The target is a PucR family transcriptional regulator from Streptomyces, possibly a single domain of it.

Target sequence: MSAVDEQAAAPTAPAAEDPIDVGTIEATIAAALRSGTSSMHAGEIVDLERMLRGHIALLLPSARQAAERLWRGGIDWHRRTARLDGIERQTRQGLGDSTFSGLVQVQLLARDCLWLLDEYTMRVAP

Starting minibinder sequence: SAEQERLFRQLGRLADRFEDYDEELPAFVARLGPEGREQARAFYRWIRREDRAPRFARVLRRVFGR

Backbone model:
């Protein structure tokens, strides 16, 4: 009686198995949604924008993959694809020339990031 | 100006994400420090002069008056 055959491991297993730290992303979103309170400095706005763009970049591929499982002739596919395209465009807009425009951008990114995170957590922990 | 046009589009997208626009936009503006608040006021004056965004003007009027 032979021992159980050992499964061949994939030679290039990516390190992507644990890239989504939901707690860290939630903390960034919470900080961003409270931004603008009193005298937030420009460096803090830049840091929040940078972190949110990074989180969105981590979440977008999973969201696109989920959307690809929908029927391409259906309204849901078009709505989700348009939403994801809009999120991608928004992350490339930058902070603009004023504190107000920067805070508007951070608010937009935070809400987009929250939407992506909620979709992600529903997929992995229904 | 080009920045005000950009702000108009960005704020429109943000407004679309609010669940309660009439509460959330004024609250966001009310939280701003002095610099951000003055920039928001300049934007409010711009949309009034241009007569382009009555929904923004209506809500921001509660913050800035007139």
């Amino acid at each position: 009686m032979s021992a159980v055959d050992e499964q061949a491991a994939a030679p290039t297993a990516p390190a992507a198995e644990d890239p989504i730290d939901v707690g860290t992303i939630e903390a960034t979103i919470a900080a961003a949604l409270r931004s603008g309170t009193s005298s937030m400095h420009a460096g803090e706005i830049v840091d929040l924008e940078r972190m949110l763009r990074g989180h969105i970049a981590l979440l977008l591929p999973s969201a696109r993959q989920a959307a690809e499982r929908l029927w391409r002739g259906g309204i849901d596919w078009h709505r989700r694809t348009a939403r994801l395209d809009g999120i991608e465009r928004q992350t490339r807009q930058g902070l603009g020339d004023s504190t107000f425009s920067g805070l508007v951008q951070v608010q937009l990114l935070a809400r987009d990031c929250l939407w992506l995170l909620d979709e992600y957590t529903m997929r992995v922990a229904p | 100006s080009a920045e005000q046009e950009r702000l108009f589009r960005q704020l429109g997208r943000l407004a679309d994400r609010f669940e309660d626009y009439d509460e959330e936009l004024p609250a966001f503006v009310a939280r701003l420090g002095p610099e951000g608040r003055e920039q928001a006021r300049a934007f409010y004056r711009w949309i009034r002069r241009e007569d382009r965004a009555p929904r923004f003007a209506r809500v921001l009027r509660r913050v800035f008056g007139r």

Every structure and every effect on binding described here is a computational prediction, and none has been measured.

The first candidate swaps glycine 36 to glutamate, in the binder's third helix, and is predicted to strengthen binding. Glycine, having no side chain, only grazes the target's Thr99 and Phe100. Glutamate reaches across to lie against Thr99 and Leu103, while the binder's Glu35 gives up a hydrogen bond to Thr99. Better filling of this space is a likely reason, and glutamate also suits a helix better than glycine does. This candidate becomes the reference, the design that new swaps are made on and compared with.

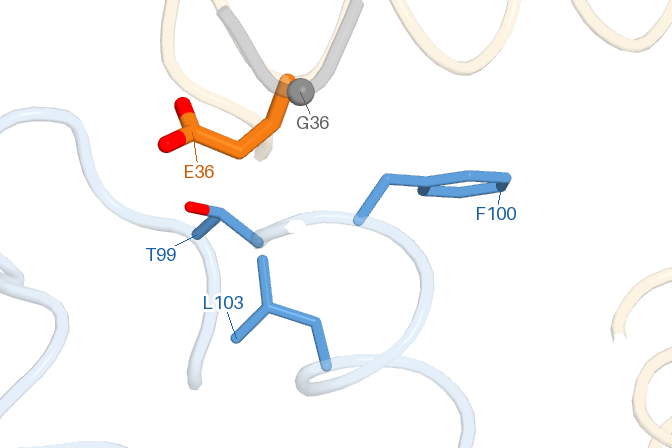
Glycine 36 to glutamate beside the target's Thr99, Phe100 and Leu103, with the old side chain in gray, the new one in orange and target residues in blue. Throughout, dashed lines are the polar contacts of just the one model drawn; the text goes by what most predictions agree on, which may be fewer bonds.

Next, arginine 31 to glutamine, in the binder's second helix, scores below the reference and is dropped. The arginine hydrogen-bonds to the backbone of the target's Leu33 and Ser35, where a helix gives way to a loop. Glutamine merely rests against the target's Thr37. It is polar too, but shorter, and probably cannot reach the same backbone groups.

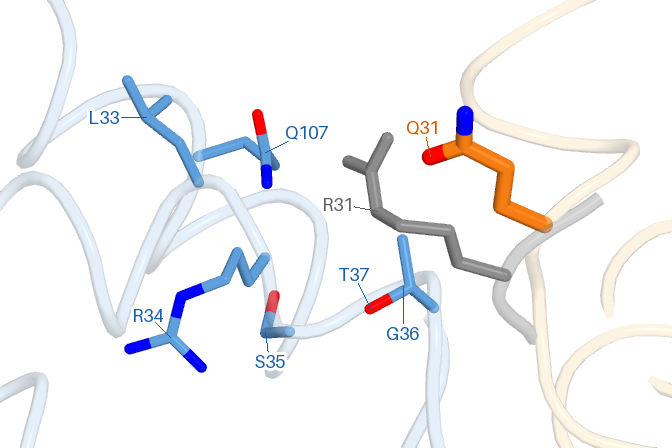
Arginine 31 to glutamine, with the target's stretch from Leu33 to Thr37 and Gln107.

One candidate combines arginine 13 to tyrosine, leucine 14 to phenylalanine, glycine 33 to threonine and proline 34 to serine. It is predicted to be very harmful and is discarded. In the reference, the binder's first helix uses Arg13 to hydrogen-bond with the target's Gln90, and Leu14 to cover Gln107 and Leu108. The binder's Gly33 pairs backbone to backbone with the target's Gly36, just ahead of the binder's Pro34. The candidate cannot be placed reliably on the target. Crowding by the rings or a reshaped turn could each be responsible.

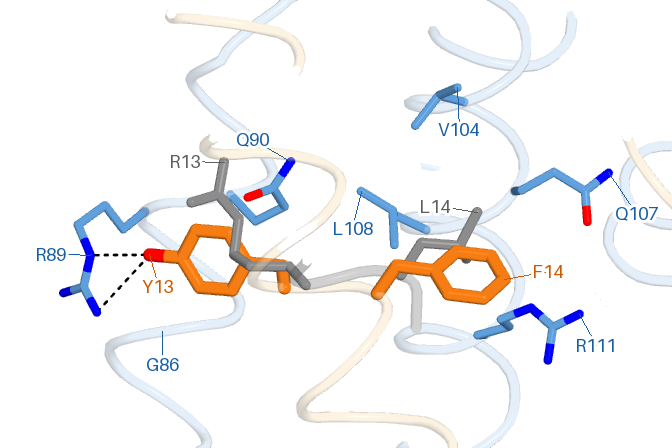
Arginine 13 to tyrosine and leucine 14 to phenylalanine, near target residues including Gln90, Gln107 and Leu108.

Another brings together arginine 6 to lysine, leucine 11 to alanine, arginine 17 to glutamate and glutamate 36 to arginine. It scores far below the reference, which stays. No dependable bound arrangement emerges, so only the old contacts can guide us. The binder's Arg6 hardly meets the target, but Leu11 covers the target's Phe100 and Val104, and Arg17 forms a salt bridge with its Asp112. Alanine removes nonpolar bulk, and glutamate 17 would face a like charge. Either could hurt, as could the charge reversal at binder position 36.

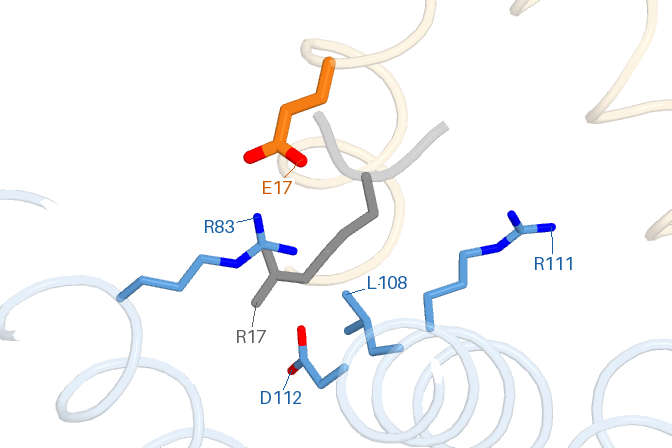
Arginine 17 to glutamate, laid onto the reference's pose, near the target's Arg83, Leu108, Arg111 and Asp112.

Swapping arginine 31 to alanine is predicted to weaken binding, and it is not kept. The methyl group only brushes the target's loop from Gly36 to Ser38, and the hydrogen bonds to the target's Leu33 and Ser35 disappear. The binder's Leu32 also loses a backbone bond to that loop. As with glutamine, a looser hold on the loop seems the likely cost.

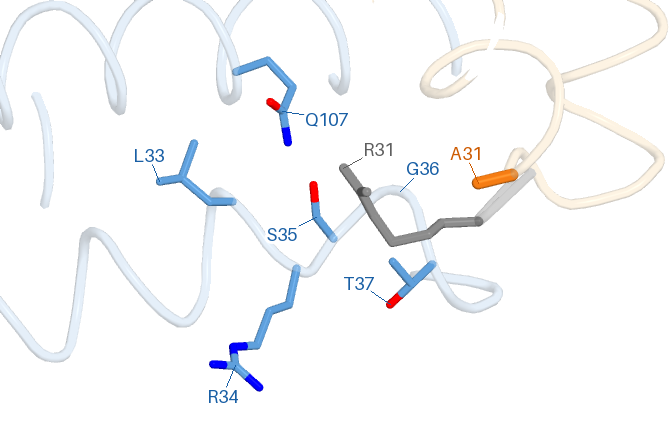
Arginine 31 to alanine, shown with the target's Leu33 through Thr37 and Gln107.

Pairing arginine 17 to histidine with glutamate 24 to glutamine is predicted to weaken binding greatly, so the reference stands. Histidine stays against the target's Arg111 but loses the salt bridge to Asp112. In the binder's second helix, Glu24 has its own salt bridge to Arg111, whereas neutral glutamine finds no lasting partner. Both charge pairings vanish together, so this candidate cannot tell us which matters more.

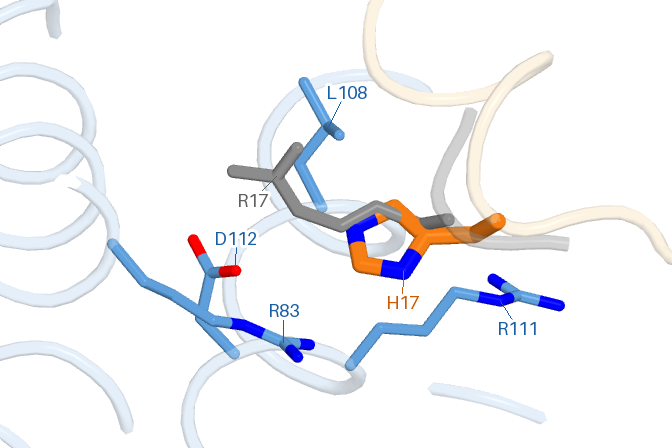
Arginine 17 to histidine among the target's Arg83, Leu108, Arg111 and Asp112.

On its own, arginine 13 to leucine is predicted to be harmless, scoring about level with the reference. The hydrogen bond to the target's Gln90 is exchanged for nonpolar contact with its Leu108. Either the two are worth about the same or neither contributes much. With no gain, the arginine stays.

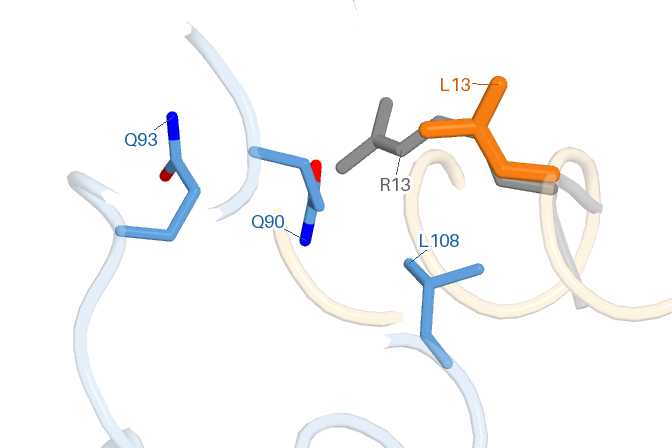
Arginine 13 to leucine next to the target's Gln90, Gln93 and Leu108.

The next candidate swaps arginine 17 to leucine and phenylalanine 18 to methionine, at the end of the binder's first helix and in the following loop. It scores above the reference and replaces it. Both new side chains lie against the target's Arg111, whose long carbon stem can accept nonpolar neighbors. Leucine also removes a positive charge from beside the target's Arg83. The salt bridge to the target's Asp112 passes to the binder's Arg13, although that residue now sits near Arg83 itself. Less crowding of positive charge may help, but the two swaps cannot be credited separately.

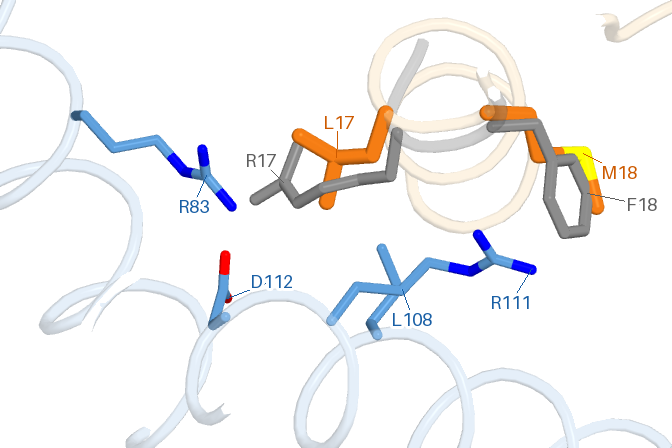
Arginine 17 to leucine and phenylalanine 18 to methionine, with the target's Arg83, Leu108, Arg111 and Asp112.

Arginine 31 to leucine together with glutamine 39 to tyrosine is predicted to be very harmful, and neither is adopted. In this model of the reference, the binder's Arg31 only skims the target's loop, and leucine settles against Thr37 there. The clearer change is in the binder's third helix, where Gln39 hydrogen-bonds to the backbone of the target's Thr99 and Phe100. Tyrosine touches Phe100 but loses that bonding, a plausible part of the penalty.

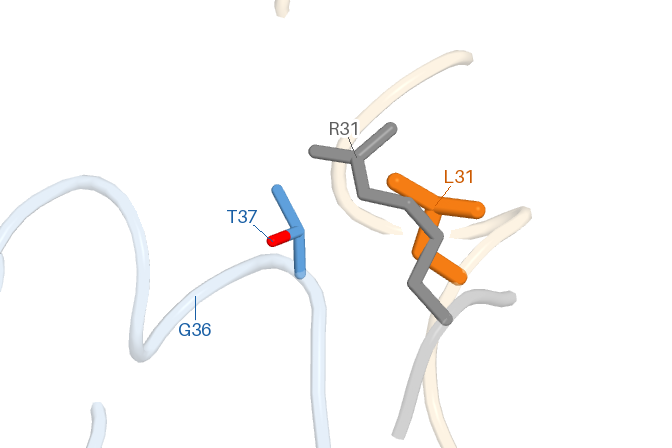
Arginine 31 to leucine beside the target's Gly36 and Thr37.

Changing leucine 14 to isoleucine gives a candidate that scores below the reference and is set aside. Leucine spans the target's Gln107, Leu108 and Arg111, while isoleucine no longer reaches Arg111. The two have the same size, but isoleucine branches closer to the backbone. This suggests that shape matters here as well as nonpolar character.

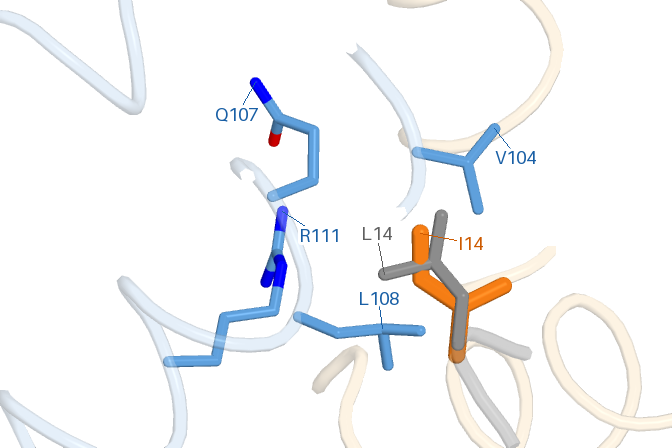
Leucine 14 to isoleucine facing the target's Val104, Gln107, Leu108 and Arg111.

A single swap of glutamine 39 to leucine is predicted to weaken binding sharply, so glutamine remains. Leucine keeps the contact with the target's Ser98 and Phe100 but cannot hydrogen-bond to the backbone of Thr99 and Phe100. Those residues begin a target helix, where backbone NH groups lack partners within the helix. Glutamine's amide probably caps this end, which would also fit the result with tyrosine.

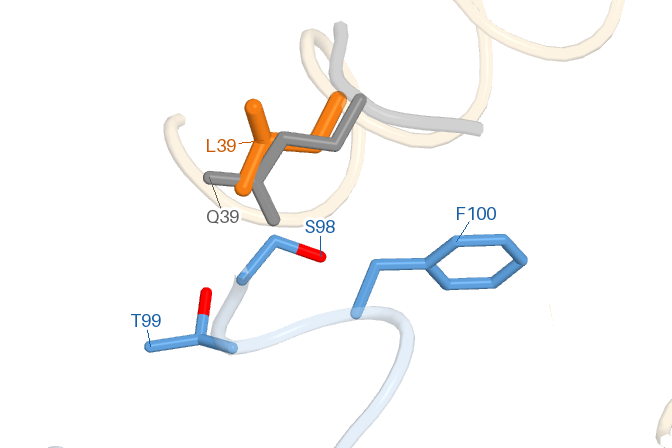
Glutamine 39 to leucine at the target's Ser98, Thr99 and Phe100.

Tyrosine 21 to proline, in the binder's second helix, comes with alanine 53 to serine, in a loop. The pair is predicted to be helpful and gives the new reference. Neither position holds a persistent contact with the target, before or after, so contacts do not explain the gain. An effect on the binder's own fold is possible, since proline often suits the start of a helix.

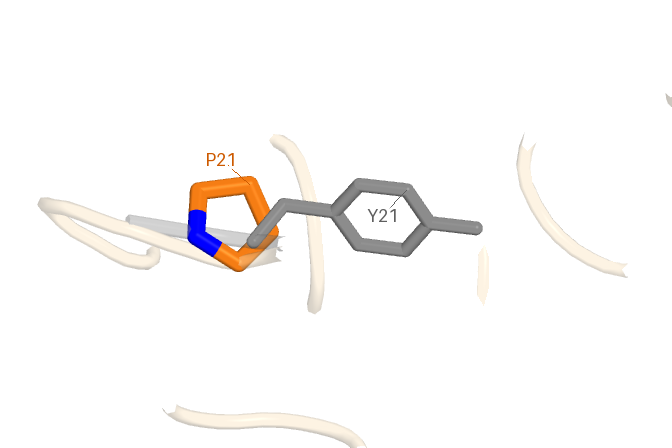
Tyrosine 21 to proline, with no target residue near enough to be drawn.

With leucine 14 to valine and arginine 31 to lysine, the candidate falls far below the reference and is discarded. Valine retains the target's Leu108 but lets go of Gln107 and Arg111, extending the pattern seen with isoleucine. Lysine keeps the positive charge yet loses the hydrogen bonds that arginine makes in this model to the backbone of the target's Leu33 and Ser35. Both swaps look conservative, and both may contribute to the loss.

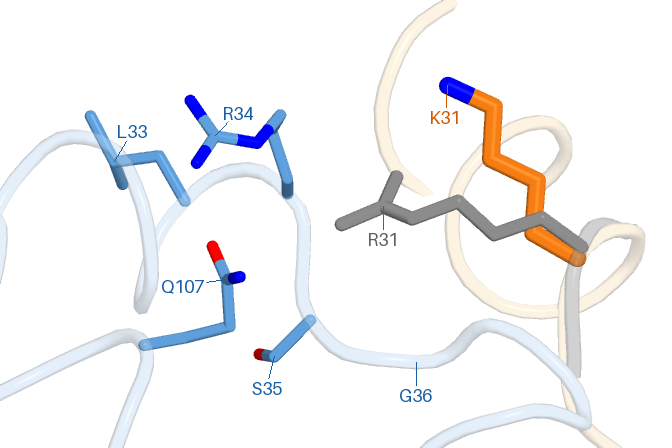
Arginine 31 to lysine near the target's Leu33 through Gly36 and Gln107.

Now consider glutamine 10 to tyrosine, arginine 41 to glutamate, phenylalanine 56 to leucine and valine 59 to isoleucine. Together they are predicted to strengthen binding, and all are carried into the reference. In the binder's first helix, Gln10 hydrogen-bonds to the target's Gln90 and Gln105. Tyrosine gives up those bonds, spreads over the target's Gln93, Val104, Gln105 and Leu108, and hydrogen-bonds to the backbone of Gly94. The binder's Glu3 also gains bonds to the target's Ser98. The other swaps, in the third and fourth helices, make no lasting target contact. Tyrosine is thus the most visible explanation, though it is not tested alone.

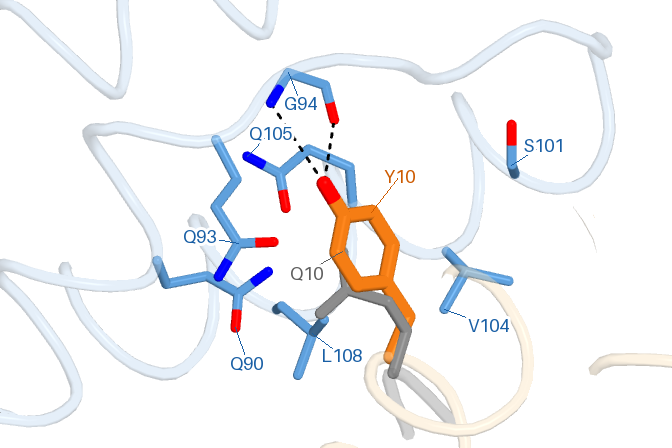
Glutamine 10 to tyrosine among target residues including Gln93, Gly94, Val104, Gln105 and Leu108.

Arginine 31 to histidine plus glutamate 36 to aspartate is predicted to be harmless but no better, leaving the reference unchanged. Histidine loses the bonds to the backbone of the target's Leu33 and Ser35. Aspartate no longer reaches the target's Leu103, but hydrogen-bonds to Thr99 and to the backbone of Phe100, which the binder's Gln39 releases. Aspartate may take over the capping role and offset a loss at binder position 31, or histidine may simply be tolerated. Either way, the arginine's bonds are not indispensable.

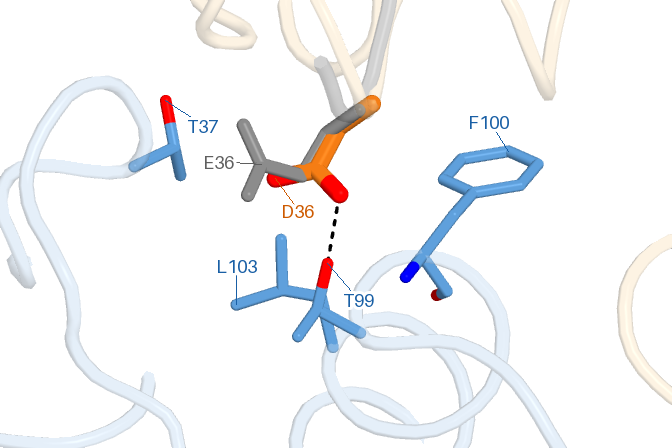
Glutamate 36 to aspartate, with the target's Thr37, Thr99, Phe100 and Leu103.

Combining leucine 11 to isoleucine with arginine 31 to aspartate is predicted to be very harmful, and the reference holds. The candidate has no trustworthy placement on the target, so its contacts are unknown. Isoleucine may fit the target's Phe100 and Val104 less well than leucine does. Aspartate, short and negative, cannot donate the hydrogen bonds that arginine offers the target's backbone. Their shares of the loss cannot be separated.

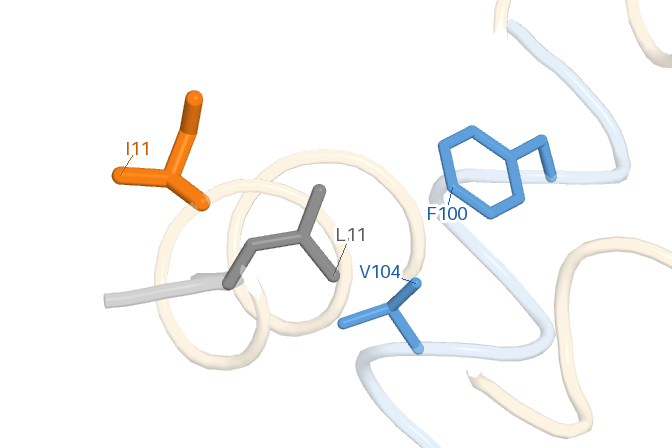
Leucine 11 to isoleucine, laid onto the reference's pose, by the target's Phe100 and Val104.

Leucine 7 to valine, in the binder's first helix, and alanine 40 to phenylalanine, in its third, together score below the reference and are not kept. Valine still meets the target's Phe100 and Ser101, and the new ring meets Phe100 as alanine does. The binder's Gln39 loses touch with the target's Ser98, but otherwise the contacts explain little. The fit around Phe100 may be sensitive to side-chain size.

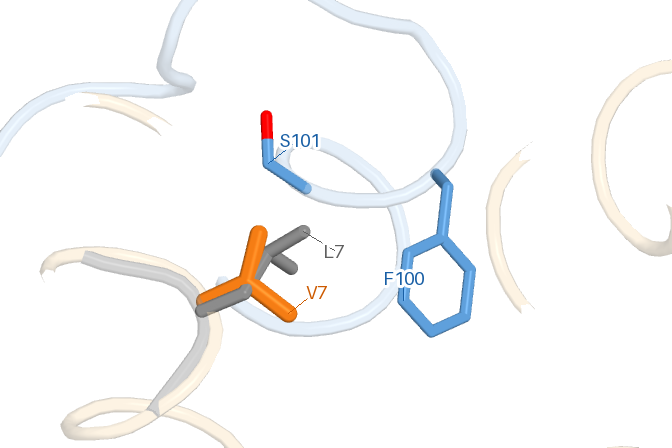
Leucine 7 to valine against the target's Phe100 and Ser101.

The best design overall is the reference that gains Tyr10, Glu41, Leu56 and Ile59 on top of Glu36, Leu17, Met18, Pro21 and Ser53. It scores far above the starting design, and its interface is predicted with confidence.

Final sequence: SAEQERLFRYLGRLADLMEDPDEELPAFVARLGPEEREQAEAFYRWIRREDRSPRLARILRRVFGR

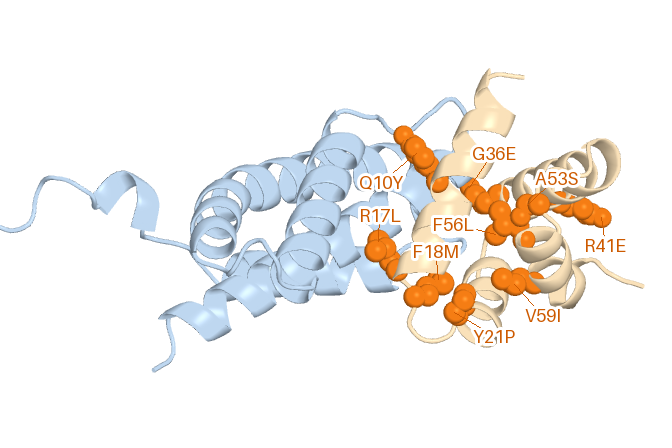
The whole final complex, with the target in pale blue, the binder in pale orange and side chains that differ from the start as orange spheres.

For this target, the predictions favor nonpolar cover along the helix bearing Phe100, Leu103, Val104 and Leu108. The binder supplies it with Leu7, Leu11, Leu14, Phe28, Leu32 and the small Ala40, and the best design adds Tyr10, whose ring covers surface while its hydroxyl can reach the target's backbone. At the start of that target helix, the predictions favor glutamine at binder position 39 and an acidic side chain at 36. Around the target's Arg111, they favor nonpolar binder residues at 17 and 18 with Glu24 retained for its salt bridge. Binder position 13 is more forgiving, while arginine is the best-supported choice at 31, facing the backbone of the target's Leu33 and Ser35.

The clearest things to avoid, by these predictions, are a nonpolar residue at binder position 39, branching near the backbone at 14, and alanine or glutamine at 31. Replacing the binder's Leu7, Leu11 or Glu24, or enlarging its Ala40, also looks risky, although that evidence comes only from combined swaps.